Scientist: The target is a bacterial Mut7-C RNAse domain-containing protein: MEFSGNVKFAADKMLGRLARWLRVIGQDVIYGPHLSGYGLVRAARQEGRLILTRDGGIGKKSPPPYLFIESDRFREQLKQVIEACRLDPLRNAFSRCVECNTPFEAITKAEVEGKVPPYVFATQERFSFCRRCQRIYWPATHQRKMLEELKALGSESPGI

The starting design is a 94-residue minibinder: QSEEEEEKIFANYVRQLIRFAAEFMDDDDEDEEEAIQEIRKIFKEFIKKFPGNPDKFLKILYKVLEEEKPSPKFAEKLKKVLKEDVEELKKKKQ

Computed backbone of the complex, before any changes:
């Protein structure tokens, strides 16, 4: 498989939370109710996507490349993908719509005035626009905190 | 902005915060409280702007909670806090 530093994913239907969070860090991820078993393999082949699954049976039929997701806990799942694919969780954070997988368009704070709740406008400096959703988004505090935690994954222990 | 447009703005942005809380429910007390207070700030802005029918915004919130299905603990705490805010607003009419 060609890897150019921008891996694309196809997530098993049971990995929706993982898929949405990978979109938070800017990754192109498809997922949906039809993406399991044969349907998952077919979709991944059509677009050259790395499969994310917890189905151990996927390896029996010479599938396209896949990553077996070991944990049932979301946080561990996300860390596994970041480490296995050597992703930088901060480089493209908040660059892609979580809902529709579309890259964001730039929008200035001045353009946002009157279109979001006053509290949001007063407390946020960066905004993004999804043309497909026609919605304005901003990075939530908890999402920023998670990304800081994940940043440490790129640091090796001093004991090495 | 019409009241209907304001209702859509409210629903959209509280859904975003509730969905975030639902994504992190494994490890929860500090993150839950922060999310509750952010939602509360938005909620109070809308019920103050439309004081004639604050219960409408509670109904919108209940529909969003039903759709997003955060933890029952988070949902019950959020409902309790926002119901208290509505009752406080109604008491100011004296």
């Amino acid at each position: 498989m060609e890897f150019s530093g921008n891996v694309k994913f196809a997530a098993d239907k049971m990995l929706g939370r993982l898929a949405r969070w990978l979109r938070v860090i800017g990754q192109d991820v498809i997922y949906g109710p039809h993406l399991s078993g044969y349907g998952l393999v077919r979709a991944a082949r059509q677009e050259g996507r790395l499969i994310l699954t917890r189905d151990g049976g996927i390896g029996k039929k010479s599938p396209p490349p896949y990553l077996f997701i070991e944990s049932d806990r979301f946080r561990e799942q996300l860390k596994q993908v970041i480490e296995a694919c050597r992703l930088d969780p901060l480089r493209n954070a908040f660059s892609r719509c979580v809902e529709c997988n579309t890259p964001f368009e730039a929008i200035t704070k001045a353009e946002v005035e009157g279109k979001v709740p006053p509290y949001v406008f007063a407390t946020q400096e960066r905004f993004s626009f999804c043309r497909r959703c026609q919605r304005i988004y901003w990075p939530a505090t908890h999402q920023r905190k998670m990304l800081e935690e994940l940043k440490a994954l790129g640091s090796e222990s001093p004991g090495i | 902005q019409s009241e209907e447009e304001e209702e859509k703005i409210f629903a959209n942005y509280v859904r975003q915060l509730i969905r975030f809380a639902a994504e992190f429910m494994d490890d929860d007390d500090e993150d839950e409280e922060e999310a509750i207070q952010e939602i509360r700030k938005i909620f109070k802005e809308f019920i103050k702007k439309f004081p004639g029918n604050p219960d409408k915004f509670l109904k919108i919130l209940y529909k969003v909670l039903e759709e997003e299905k955060p933890s029952p603990k988070f949902a019950e705490k959020l409902k309790k806090v926002l119901k208290e805010d509505v009752e406080e607003l109604k008491k100011k009419k004296q």

How does it sit?

Colleague: Its first helix lays I9 and Y13 against the target's V116 and P117, and its second sets I42, E45 and F46 along target P117 to V120. Binder E23 and F24, where the first helix ends, reach target R20 and W21. All structures and binding outcomes here come from a prediction model, not from measurement.

Scientist: Round one is Y13M. This tyrosine touches target V116, P117, I136 and W138, and hydrogen-bonds to the I136 backbone. Gain, loss or neutral?

Colleague: A large predicted loss, with no reliable pose. Methionine lacks both the ring and the hydroxyl, which probably tie those target segments to the binder.

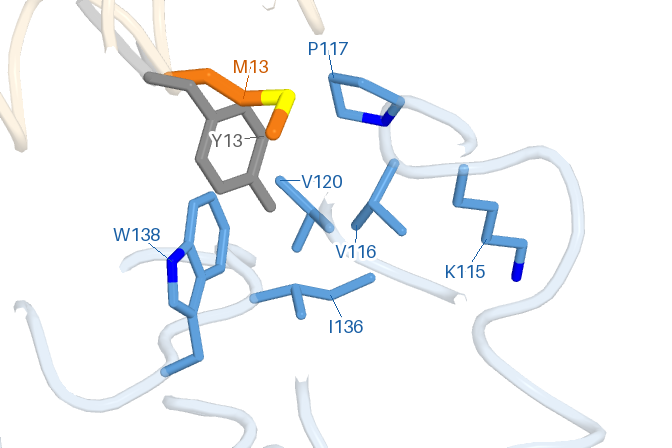
Y13M near target V116, P117, I136 and W138, with the old side chain gray, the new one orange and target residues blue. Each close-up shows one of several predicted models, with close polar atoms joined by dashes; the text follows the consensus of the predictions, so the two can differ.

Scientist: Next come A11N and F24M. A11 has no lasting contact, while loop residue F24 lies against target W21, F74 and M146. Would they mature affinity?

Colleague: Yes, as predicted, and this becomes the parent. M24 meets target R20, W21 and V98, and its backbone bonds to W21. N11 stays out of contact. The loop's new fit may help, but neither change is isolated.

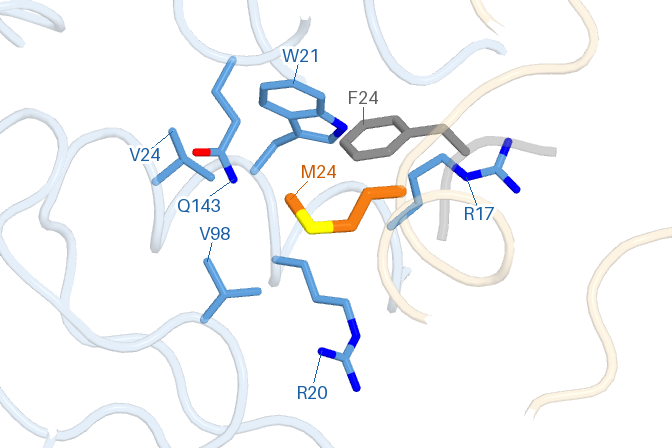
F24M near target R20, W21 and V98.

Scientist: What about E23D with K41F? E23 forms a salt bridge with target R20, close to the like-charged E99, and K41 rests on target Y119. Is the variant worse than the parent?

Colleague: Yes, far worse in the prediction, with no dependable placement. Aspartate may be too short for the bridge, or phenylalanine may fit poorly beside the target's tyrosine.

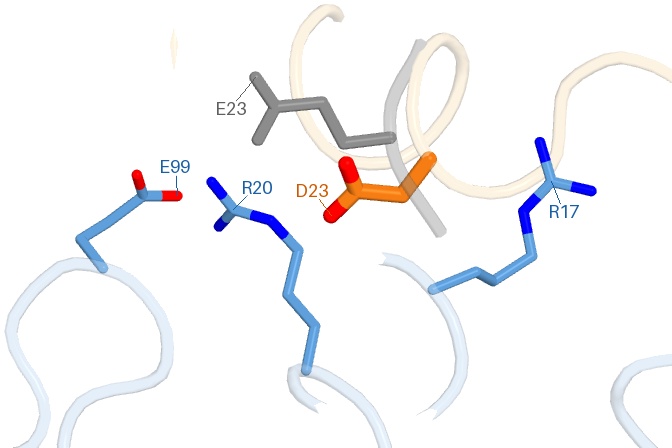
E23D near target R17, R20 and E99.

Scientist: Q16, in the first helix, touches target Y137. If Q16N were built, would it beat the parent?

Colleague: Probably not; it is expected to fall far short, and its pose is uncertain. The amide survives, so the likely problem is shorter reach, or asparagine's poorer fit in a helix.

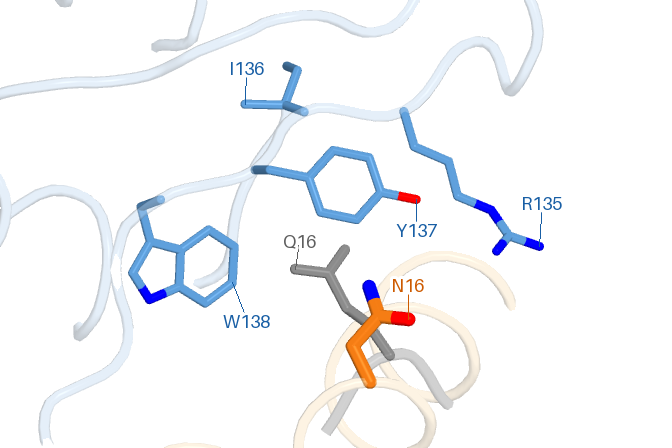
Q16N near target I136, Y137 and W138.

Scientist: Now M24I and F46Y. M24 contacts target R20, W21 and V98, and F46 covers target P117 and P118. How would you label this pair?

Colleague: A predicted gain, and the new parent. Both residues keep the same partners. Aromatic rings stack well on proline, and tyrosine preserves that, but the contacts don't explain the gain or say which change supplies it.

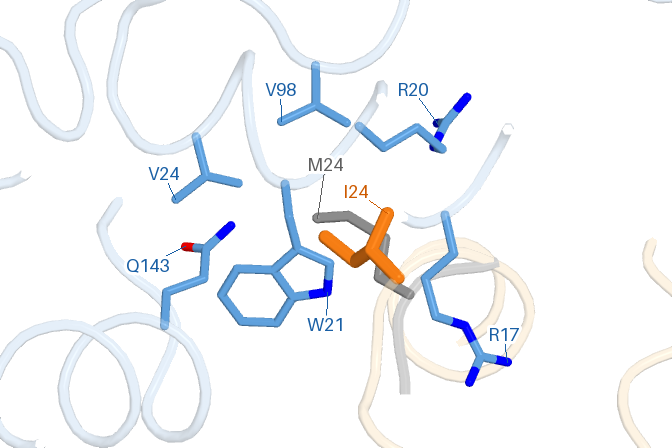
M24I near target R20, W21 and V98.

Scientist: Then I9K and E23Y. I9 nestles against target K115, V116 and P117, and E23 pairs with target R20. Does affinity improve?

Colleague: No, predicted affinity erodes sharply, and the binder shifts. Y23 finds target C97 to E99 and Y137, but its salt bridge is gone. K9 holds nothing steadily, and binder Y13 loses target I136. The new contacts apparently cannot replace the old.

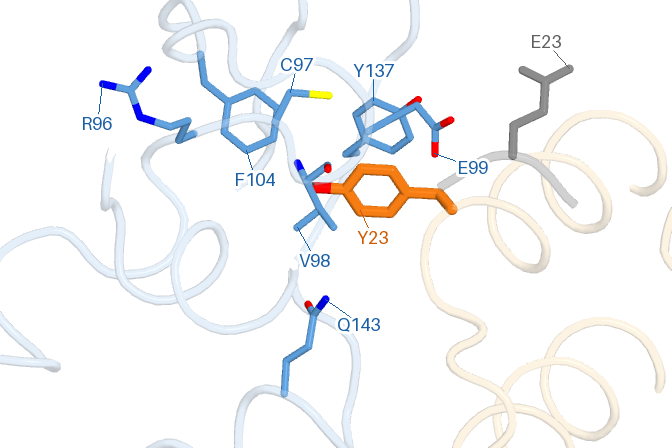
E23Y near target C97, V98, E99 and Y137.

Scientist: Suppose Y13M comes with E45Q. Y13 still bonds to target I136, while E45 lies along target P118 and Y119 and bonds to the Y119 backbone. Is that worse?

Colleague: Yes, the computed binding is much worse, without a credible pose. Y13M alone did as much to the starting design, so this says little about glutamine at 45.

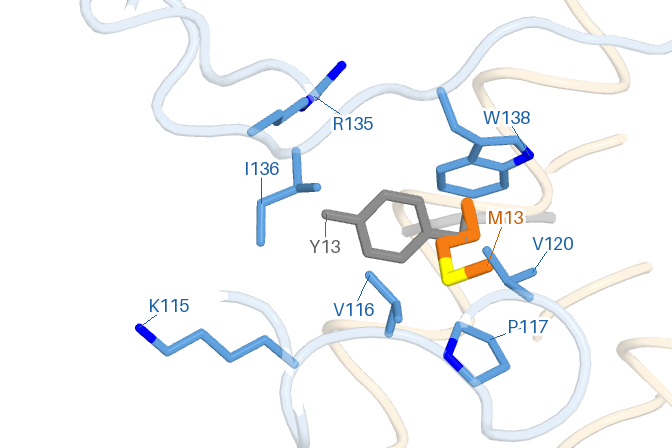
Y13M near target P117, I136 and W138.

Scientist: Take Q1Y and E45D. Q1 only grazes target G114, and E45 has its hold on target P118 and Y119. Would this outdo the parent?

Colleague: Probably not; it is modelled as far weaker. Y1 settles against target G114. D45 keeps the backbone bond but no longer lies against Y119, and binder D26 loses a salt bridge to target R75. Shorter reach at 45 is plausible, though not isolated.

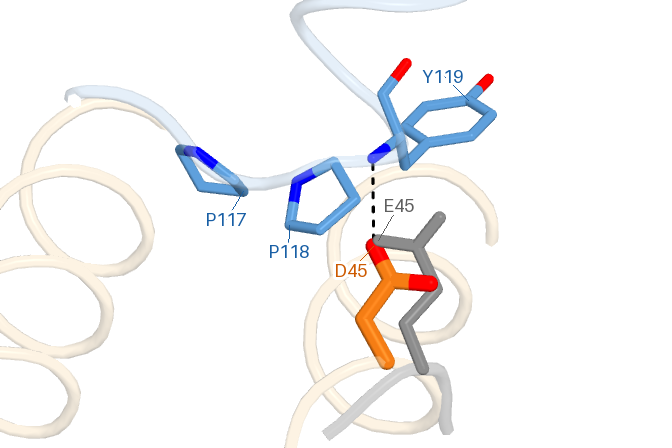
E45D near target P117, P118 and Y119.

Scientist: Consider I24F with I42L. I24 meets target R20, W21 and V98, and I42 fits against target P117, Y119 and V120. Which way does it go?

Colleague: It is a large predicted loss, with no clear pose. The starting design docks with F24, so I suspect leucine's different branching at 42, but the pairing leaves that open.

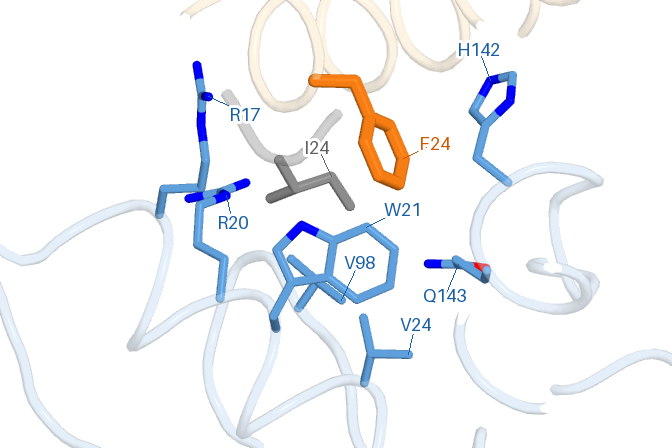
I24F near target R20, W21 and V98.

Scientist: And I9D alone, replacing the isoleucine on target K115 to P117? Is that affinity-maturing?

Colleague: No, expected affinity drops steeply. D9 makes a salt bridge with target R135, but the binder moves and its Y13 leaves target V116 and P117. A nonpolar residue at 9 probably helps seat the helix.

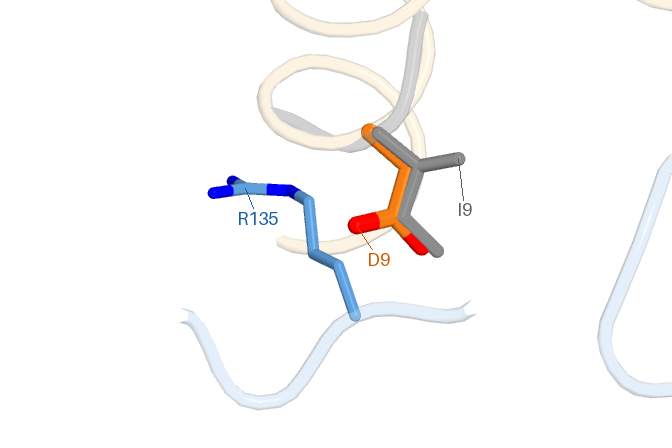
I9D with target R135.

Scientist: E45F changes the glutamate that touches target P118 and bonds to the Y119 backbone. Does it bind less well?

Colleague: Yes, far less well by prediction, and no pose is convincing. A phenyl ring cannot accept that hydrogen bond, and its bulk may not fit.

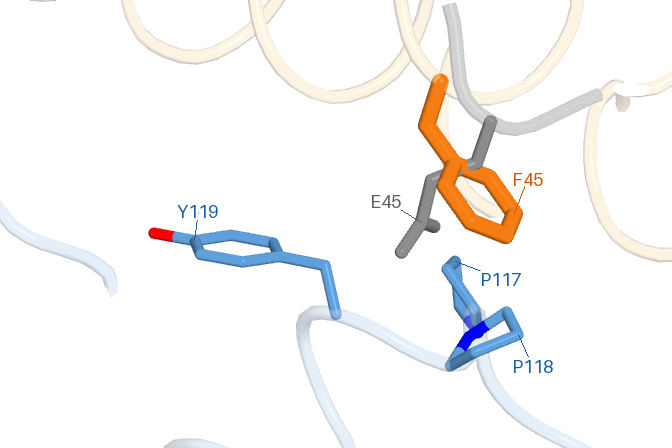
E45F near target P117, P118 and Y119.

Scientist: F20, in the first helix, just brushes target H142 and Q143. Would F20Q beat the parent?

Colleague: Most likely, yes. The predicted gain is large, and it becomes the parent. Q20's backbone bonds to target H142. Binder A22 gains a backbone bond to target R17, and binder E23 takes over from I24 in bonding to target W21. Removing a bulky, little-used ring may let this end settle against a polar surface.

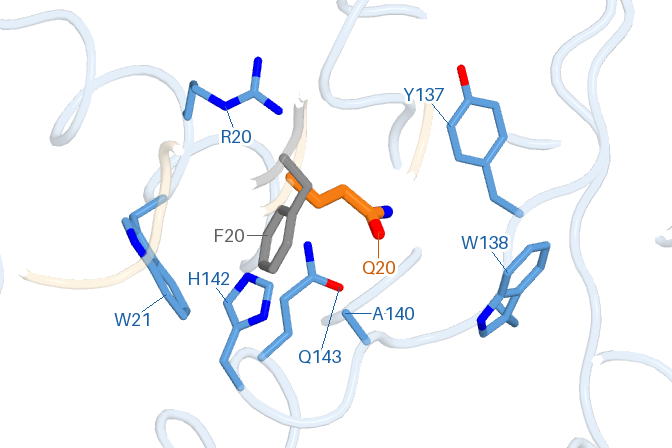
F20Q near target W21, H142 and Q143.

Scientist: In this parent, I24 leans on target H142. Is I24M a gain, a loss or neutral?

Colleague: Neutral, as computed, so I24 stays. M24 keeps that contact and adds a backbone bond to target R17, while binder Q20 loses its bond to H142. The trade may simply balance.

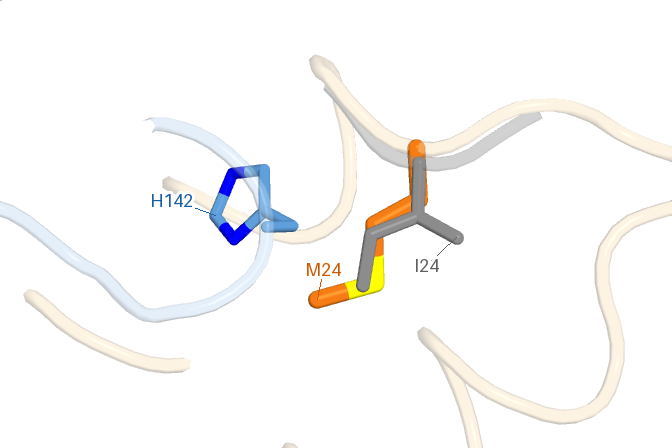
I24M with target H142.

Scientist: What of A22V and D27I? A22's backbone bonds to target R17, and loop residue D27 has no regular partner. Do they raise affinity?

Colleague: No, they lower predicted affinity greatly. V22 keeps the bond and I27 reaches target F74, but binder M25 and D26 lose target R17, and binder D31 loses target H142. Either change could be distorting the turn between the helices.

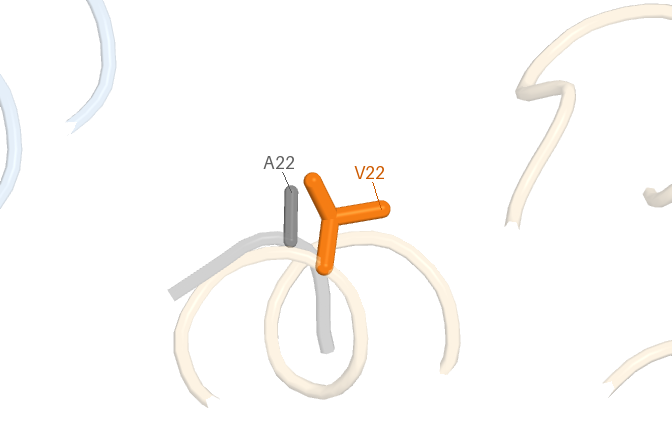
A22V, with no target residue close enough to be drawn.

Scientist: Now I9L with Y13M. I9 touches target K115 to P117, and Y13 spans target V116, P117, I136 and W138. Is this worse than the parent?

Colleague: Yes, it is predicted to be worse, though it still docks. L9 loses target P117, and M13 keeps its other partners but loses I136 and the hydrogen bond. That fits a need for tyrosine at 13, though leucine may contribute.

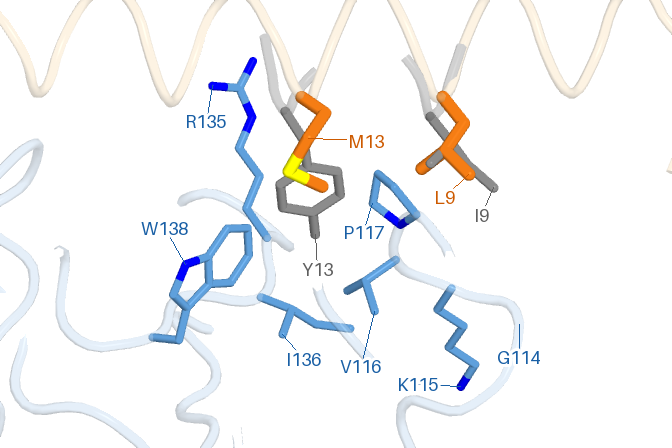
Y13M and I9L near target V116, P117, I136 and W138.

Scientist: Which design is best overall?

Colleague: The one carrying A11N, F20Q, F24I and F46Y. Its modelled interface is confident, and it is predicted to bind far better than the start.

Its sequence is: QSEEEEEKIFNNYVRQLIRQAAEIMDDDDEDEEEAIQEIRKIFKEYIKKFPGNPDKFLKILYKVLEEEKPSPKFAEKLKKVLKEDVEELKKKKQ

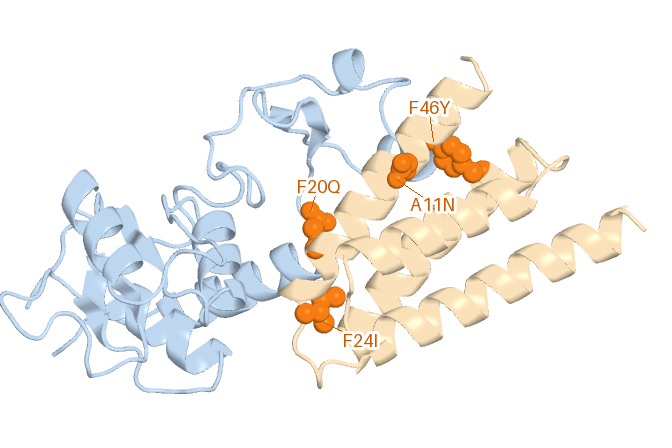
The final complex, with the target pale blue, the binder pale orange and side chains that differ from the start as orange spheres.

Scientist: So what does this target want?

Colleague: The predictions favor nonpolar cover over the target's K115 to Y119 stretch, supplied here by binder I9, Y13, I42 and Y46. They also favor side chains that reach the target's backbone: tyrosine at 13 and glutamine at 16 for I136, and glutamate at 45 for Y119.

Near target H142, glutamine suits binder position 20 better than phenylalanine, and 24 accepts isoleucine or methionine. Binder E23 and D26 pair with target R20 and R17, and binder D31 and E34 with target K145, although these bridges are not tested singly.

The predictions argue against charge at 9, methionine at 13, a shorter side chain at 16 and phenylalanine at 45. Changes at binder 22, 23, 27, 41 and 42 fare poorly too, but only in pairs. Throughout, a new contact tends not to pay when established ones are lost.